Mutating a minibinder against a PIN family toxin

The target is the PIN family toxin component of a toxin-antitoxin system from a Chloroflexota bacterium.

Target sequence: MTKFVTAVFDTNILVRLRLAKSKAIRKLWDALLAGEFELITSESILAELDRVLHYPRIFDSNRLSDESVAEFIDTLRRKAVLIEELYEVWRVDEDETDNMFLAAALETYADYLVSEDKHLRAIKYYHGVQIVGLAQFQKEIGL

Starting binder sequence: ETSKERVERLLEELKTKDAFGKRSVIFNIALDVVKAGFNPEDYLKNFTPEEQELYLFRYERLKEKHDANQ

Predicted starting complex, target first:
């Protein structure tokens, strides 16, 4: 039986899921929808994703629409594990996006934080959370 | 909102969720029970047998990680 795996994805990984430009990313999306791993997310993470998907270099270049972005975000809200946020904690640590994702992973004891950010990747492991890139994560869940 | 009040709110939310939503709510209940140090058996009556299995599995995994990080 496949190991029960939980992961937090940073904004760039979530954007890649929306854009679906590679076979590897599309397989990862299918795995999420099939419940082969559990994505942990929050309304704050989804709000950042919504904002980033509306950057002209992403929104216009990929011909996104408000409707398609909203549908993607709603799908994530339904298919991922949506955590309860501790707003007081976020107010103390606000202003750093990398802190938001690592904090979410730590608070929920997630197995992985998936990111290609070199600063996060350099940490590798922090208090029970493995910080890995996309290729390594796919290997860990048998993709 | 106290931890107990949050767990009770989540138990009420569970009644209206579809299968994916139930997974999310059960995860959050188990996490709160672990972090608050509540006895997981006190909440079993609130779940169907299938939900109990998932809840206890999640509780055990989260508790193991919680204890390792203390």
């Amino acid at each position: 039986m496949t190991k029960f795996v939980t992961a937090v994805f940073d904004t760039n990984i979530l954007v890649r899921l929306r854009l679906a430009k590679s076979k590897a990313i599309r397989k990862l999306w299918d795995a999420l929808l099939a419940g082969e791993f559990e994505l942990i997310t929050s309304e704050s993470i989804l709000a950042e994703l919504d904002r980033v998907l509306h950057y002209p270099r992403i929104f216009d270049s990929n011909r996104l629409s408000d409707e398609s972005v909203a549908e993607f975000i709603d799908t994530l809200r339904r298919k991922a594990v949506l955590i309860e946020e501790l707003y007081e904690v976020w107010r103390v640590d606000e202003d750093e996006t990398d802190n938001m994702f690592l904090a979410a992973a730590l608070e929920t004891y997630a197995d992985y934080l998936v990111s290609e950010d070199k600063h996060l990747r350099a940490i590798k492991y922090y208090h029970g959370v493995q910080i890995v890139g996309l290729a390594q994560f796919q290997k860990e869940i048998g993709l | 909102e106290t931890s107990k009040e949050r767990v009770e709110r989540l138990l009420e939310e569970l009644k209206t969720k579809d299968a994916f939503g139930k997974r999310s709510v059960i995860f959050n209940i188990a996490l709160d029970v672990v972090k608050a140090g509540f006895n997981p058996e006190d909440y079993l009556k609130n779940f169907t047998p299938e939900e109990q299995e998932l809840y206890l599995f999640r509780y055990e995994r989260l508790k193991e990680k919680h204890d390792a990080n203390q």

All structures and binding outcomes here are computed predictions, not measurements.

Round 1. Does mutating the starting binder with K65Y+N69H make it less effective at binding the target?

Prediction: Yes, less effective. In binder helix 4, Y65 still lies against target Y109 and finds new backbone hydrogen bonds, while H69 settles against target H127 and G128. However, the lysine's salt bridge to target D111 and its bond to the Y109 backbone disappear, which may outweigh those gains. The starting design remains the running best.

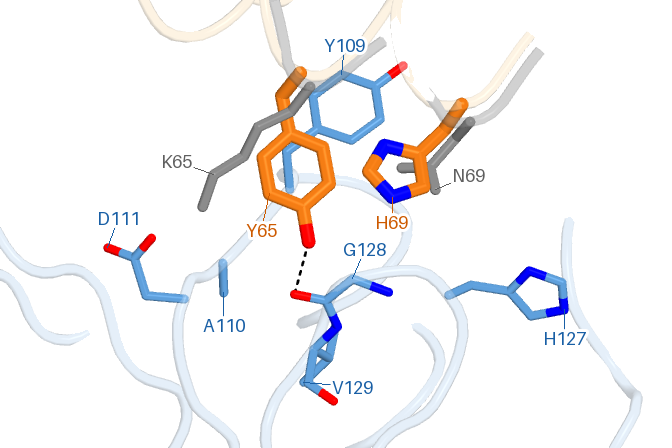
K65Y+N69H near target Y109, D111, H127 and G128, with old side chains gray, new ones orange and target residues blue. In every panel, a dashed line is a polar contact in that particular model; a bond that most other predictions lack is treated as absent in the text.

Round 2. Suppose F20V+K65N is introduced into the running best. What happens to binding?

Prediction: Binding decreases. In binder helix 2, the smaller V20 touches target R78 but no longer K79. N65 keeps the hydrogen bond to the backbone of target Y109 but, being neutral, cannot form a salt bridge with D111. Either loss could be responsible.

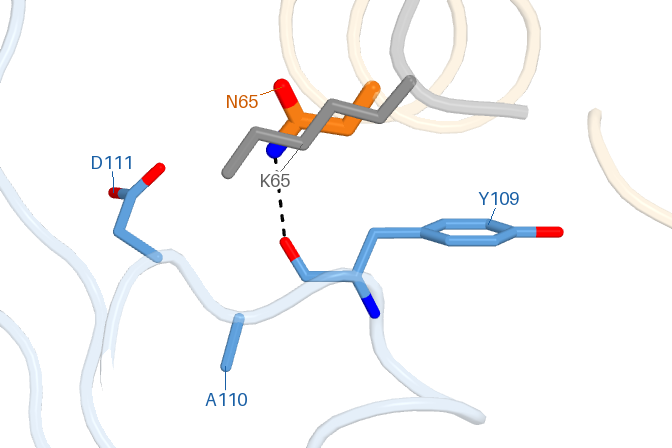
K65N beside target Y109, A110 and D111.

Round 3. With N28F+K35N, would the binder hold the target more firmly?

Prediction: No, far less firmly. Both sites lie in helix 2, where N28 hydrogen-bonds to the backbone of target L82 and E84, and K35 to that of E107. The mutant cannot be placed reliably on the target, so its contacts are unknown. Phenylalanine's inability to replace the amide's hydrogen bonds is one plausible cause.

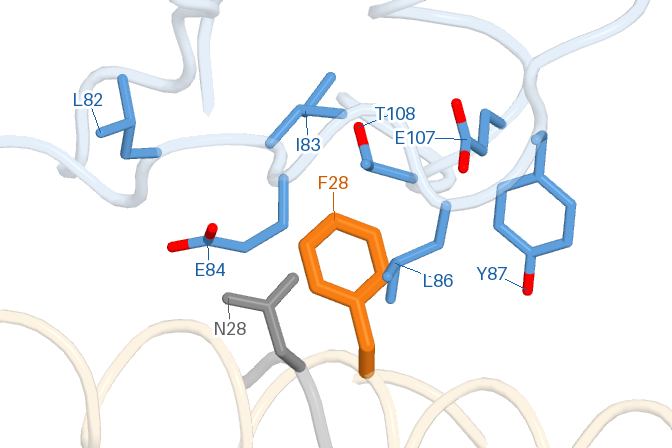
N28F near target L82, I83 and E84.

Round 4. What is the expected effect of F27K+L62M on binding?

Prediction: It is expected to diminish binding. In helix 2, F27 rests on target V81 and T108. Lysine keeps V81 and pairs with target E38 but leaves T108, suggesting that a charge is a poor substitute for the ring. In helix 4, M62 touches target Y109 as leucine does, though binder K65 loses its bond to that residue's backbone.

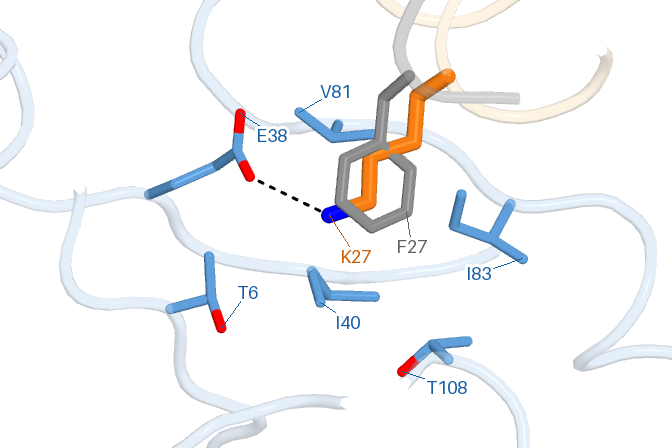
F27K among target E38, V81 and T108.

Round 5. Does R9V+R23I render the binder less effective at binding the target?

Prediction: Yes, less effective. R9 in helix 1 forms a salt bridge with target E84, and R23 in helix 2 with target E38. Neither nonpolar replacement keeps a lasting contact, so positive charge facing these glutamates probably helps at one site or both.

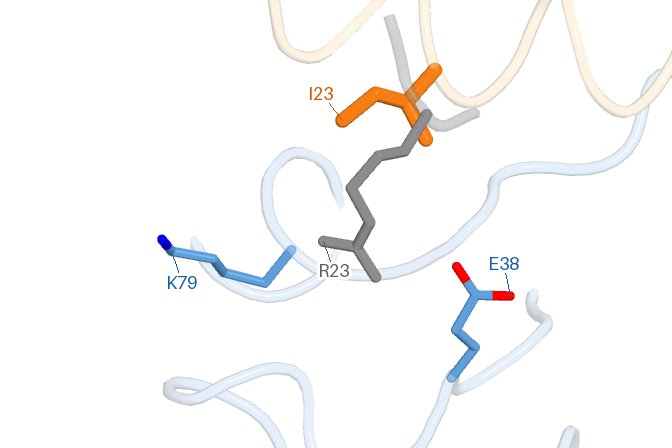
R23I near target E38 and K79.

Round 6. Suppose the binder receives K65G+H66M. What happens to binding?

Prediction: Binding decreases. Both original residues hydrogen-bond to target Y109, and K65 also pairs with target D111. G65 only grazes Y109, M66 touches it without a hydrogen bond, and binder L31 comes away from target T108 and Y109. The whole patch around the tyrosine appears to loosen.

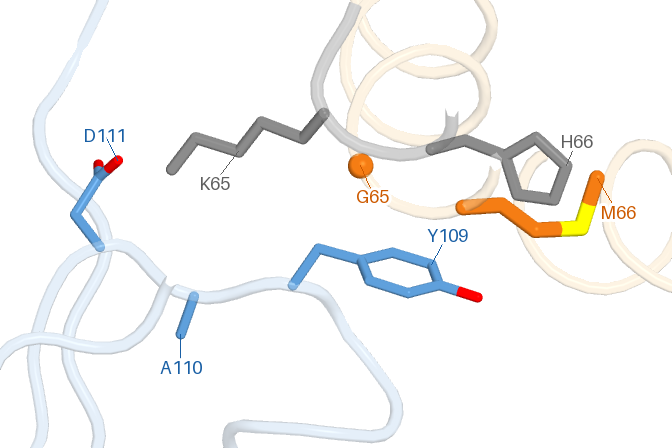
K65G+H66M beside target Y109, A110 and D111.

Round 7. Would a binder carrying F20Y+S24A grip the target more firmly?

Prediction: No, less firmly. Y20 gains a hydrogen bond to the backbone of target K79 but leaves R78. A turn along helix 2, A24 touches target V81 but lacks the serine hydroxyl that bonds to the L82 backbone. Binder N28 also loses its bond to target E84, so weaker pairing with this loop may explain the drop.

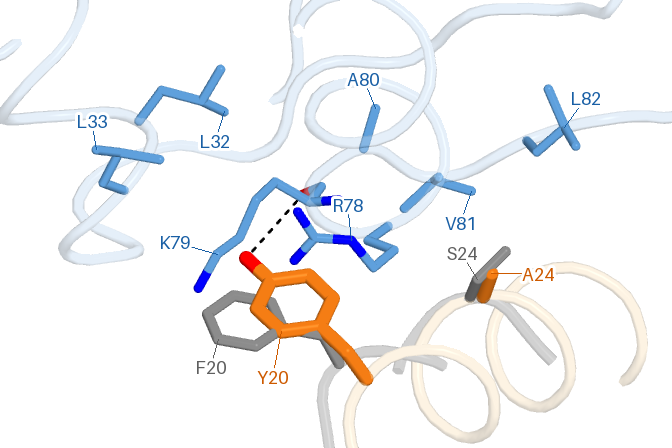
F20Y+S24A along target R78, K79, V81 and L82.

Round 8. What effect is D67E+N69R expected to have on binding?

Prediction: It is expected to enhance binding. At the end of helix 4, N69 only brushes the target. The longer arginine hydrogen-bonds to the backbone of target L106 and H127 and lies against those residues and Y109. Binder position 67 has no lasting contact before or after, so R69 is the likelier contributor, although it is not tested alone. Both mutations enter the running best.

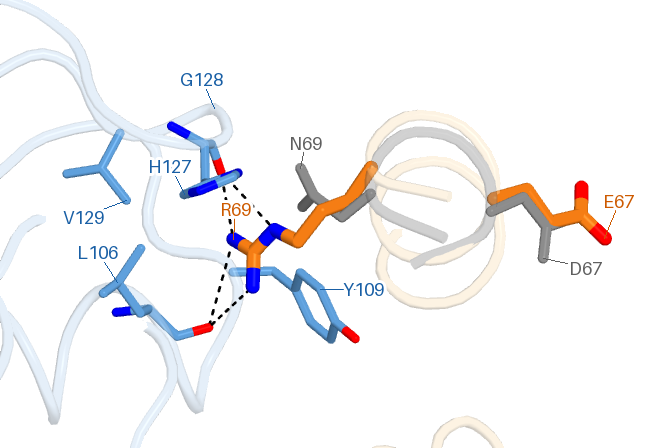
D67E+N69R with target L106, Y109 and H127.

Round 9. Does R9W+K35L make this new running best less effective at binding?

Prediction: Yes, far less effective. W9 gives up the salt bridge to target E84. K35 holds target E107 through both a salt bridge and a backbone hydrogen bond, whereas L35 merely skims target Y109. Removing positive charges opposite these acidic residues is the probable cost.

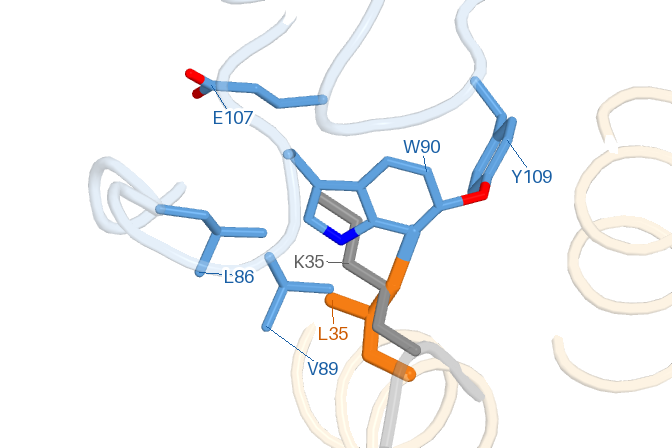
K35L near target W90, E107 and Y109.

Round 10. If L31F+F57Y is introduced, what happens to binding?

Prediction: Binding decreases. In helix 2, L31 fits against target T108 and Y109, but the bulkier F31 meets E107 instead, and binder F27 shifts from target T108 toward I40 and I83. In helix 4, Y57 retains target F4 and adds M1. The disturbed fit around T108 seems the likelier problem.

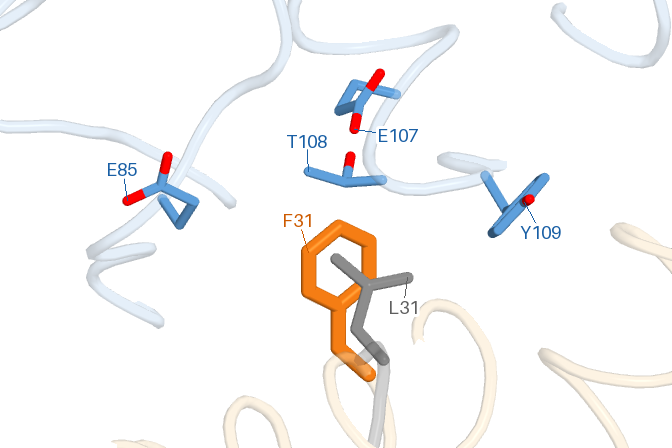
L31F beside target E107, T108 and Y109.

Round 11. Given F57N+L62H, would the binder hold on more firmly?

Prediction: No, about as firmly as before. N57 lets go of target F4, and H62 has only a glancing contact with target T108 and Y109. These helix 4 positions may be tolerant, or a new hydrogen bond from binder R61 to target T6 may compensate. Neither mutation is carried forward.

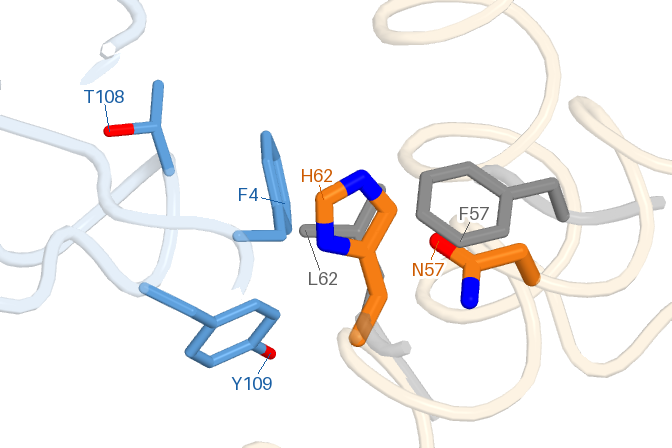
F57N+L62H with target F4, T108 and Y109.

Round 12. In brief, what is the expected effect of F20D+Y55F?

Prediction: It is expected to enhance binding. F20 lies against target R78 and K79, both positively charged. Aspartate keeps the R78 contact and adds a salt bridge to K79, plausibly a better match. Position 55 in helix 4 makes no lasting target contact either way, though an indirect contribution is possible. Both mutations join the running best.

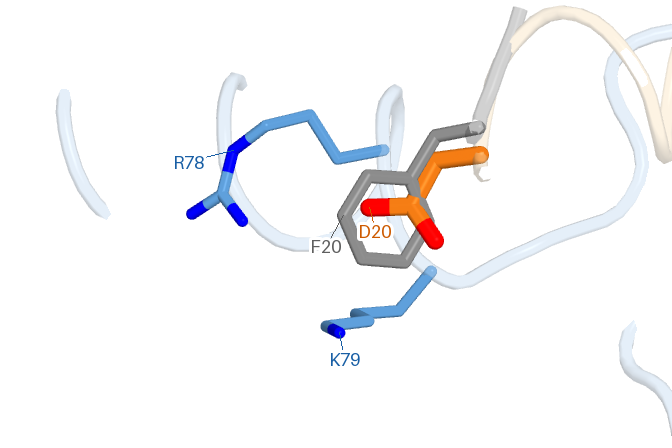
F20D beside target R78 and K79.

Round 13. Does R23V+R61M leave the updated binder less effective at binding?

Prediction: Yes, far less effective. In the running best, R23 now hydrogen-bonds to the backbone of target R78 and K79, while R61 in helix 4 bonds to the backbone of target F4 and pairs with D111. V23 falls out of contact and M61 simply leans on F4. The lost polar interactions probably account for the decline.

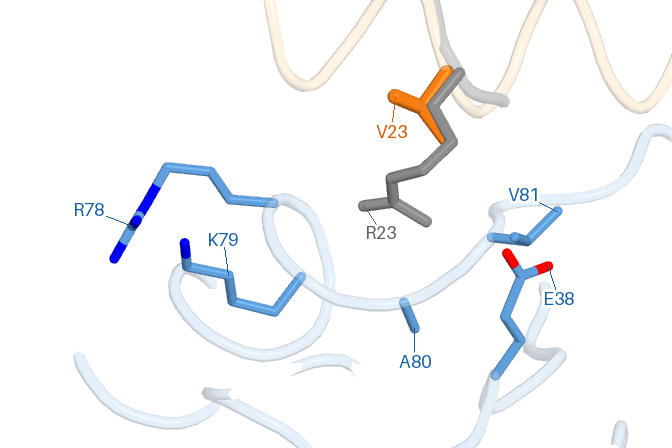
R23V near target E38, R78 and K79.

Round 14. Suppose F27L+K65Y is introduced. What happens to binding?

Prediction: Binding decreases sharply. L27 reaches target V81 but not T108. Y65 stays against target Y109 without bonding to its backbone, and the salt bridge to D111 becomes a hydrogen bond. A smaller nonpolar surface and a missing charge may both count.

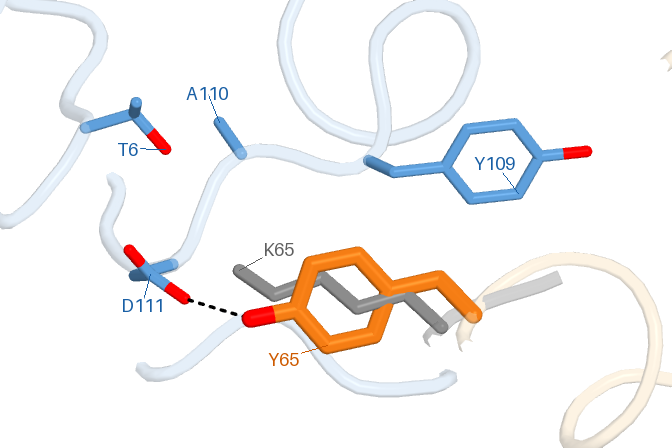
K65Y beside target T6, Y109 and D111.

Round 15. With R23I+R61L, would the binder hold the target more firmly?

Prediction: No, less firmly. I23 makes only faint contact with target E38 and V81, and L61 rests on target F4. As in round 13, the arginines' backbone hydrogen bonds and the salt bridge to target D111 vanish. The contacts do not clearly explain why this pair costs less.

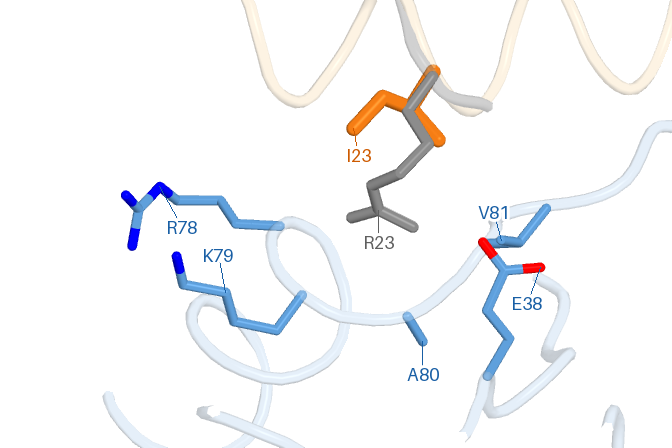
R23I among target E38, R78, K79 and V81.

Round 16. How is L31A+F57E expected to affect binding?

Prediction: It is expected to diminish binding. The short A31 no longer reaches target T108 and Y109, and E57 leaves target F4. Because losing that F4 contact is tolerated in round 11, suspicion falls on the alanine, although the new negative charge may also matter.

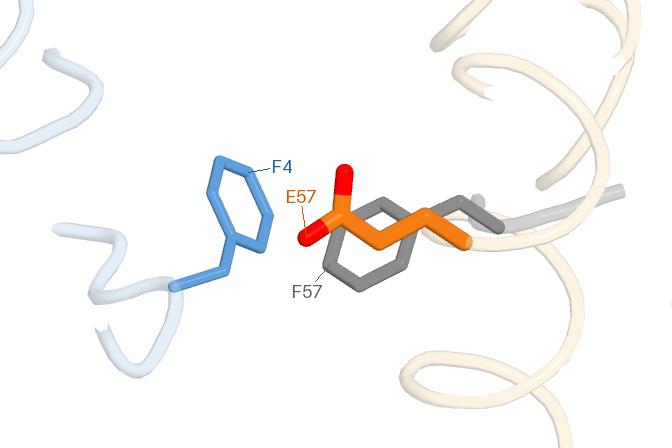
F57E with target F4.

Round 17. Does L31A+R69A render the binder less effective at binding?

Prediction: Yes, far less effective. A31 again loses target T108 and Y109. A69 cannot make the arginine's hydrogen bonds to target L106 and H127, and binder D20 also loses its salt bridge to target K79. The larger drop than in round 16 suggests that R69 matters more than F57.

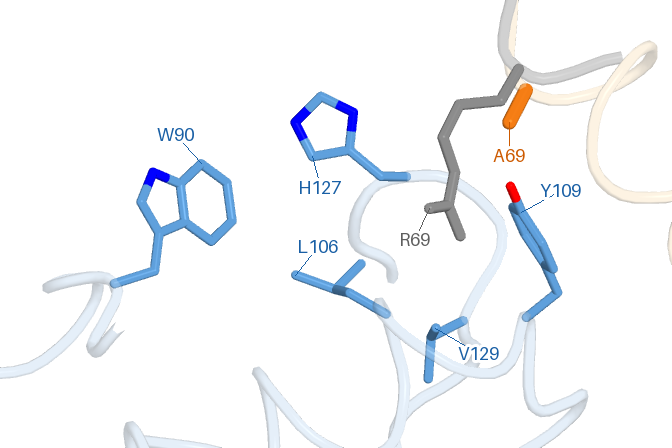
R69A near target L106, Y109 and H127.

Round 18. If the binder takes on D20F+F27H, what happens to binding?

Prediction: Binding decreases. The restored F20 touches target K79 without a salt bridge, and H27 keeps target V81 but misses T108, as lysine and leucine do there. This fits a preference for aspartate at binder position 20 and phenylalanine at 27, without separating their effects.

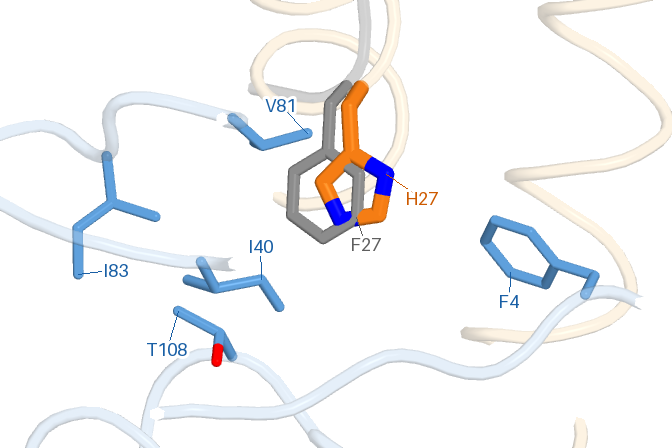
F27H among target V81, I83 and T108.

The best design overall is the running best from round 12. It carries F20D+Y55F+D67E+N69R and is predicted to bind far better than the starting design.

Final binder sequence: ETSKERVERLLEELKTKDADGKRSVIFNIALDVVKAGFNPEDYLKNFTPEEQELFLFRYERLKEKHEARQ

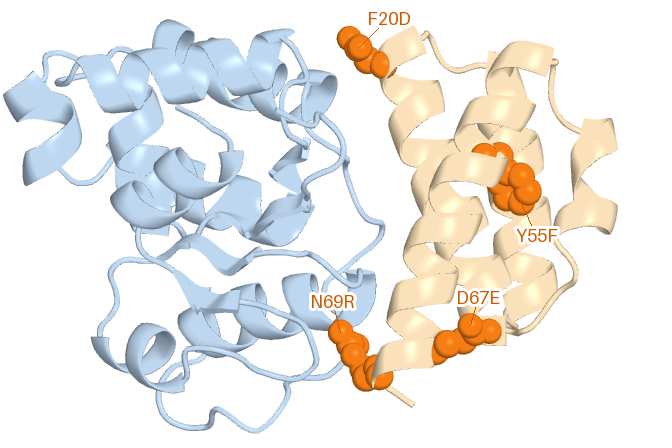
The whole final complex, with the target pale blue, the binder pale orange and side chains that differ from the start as orange spheres.

The predictions favor a binder whose helices 2 and 4 combine a close nonpolar fit with matched charges and hydrogen bonds to the target backbone. Since every mutation comes paired with another, each preference is an inference. The nonpolar fit calls for phenylalanine at binder position 27 and leucine at 31, covering target V81, T108 and Y109. Around them, the favored charges are negative at binder position 20, facing target R78 and K79, and positive at 35, facing E107, at 61 and 65, facing D111, and probably at 9, facing E84.

The predictions also favor long arginines at binder positions 23 and 69 and small polar residues, S24 and N28, for reaching the target backbone, along with H66 for bonding to target Y109. Binder positions 57 and 62 look more forgiving. The changes to avoid are swapping the interface's charged or hydrogen-bonding side chains for nonpolar ones, shrinking or enlarging L31, and replacing F27 with a smaller or more polar residue.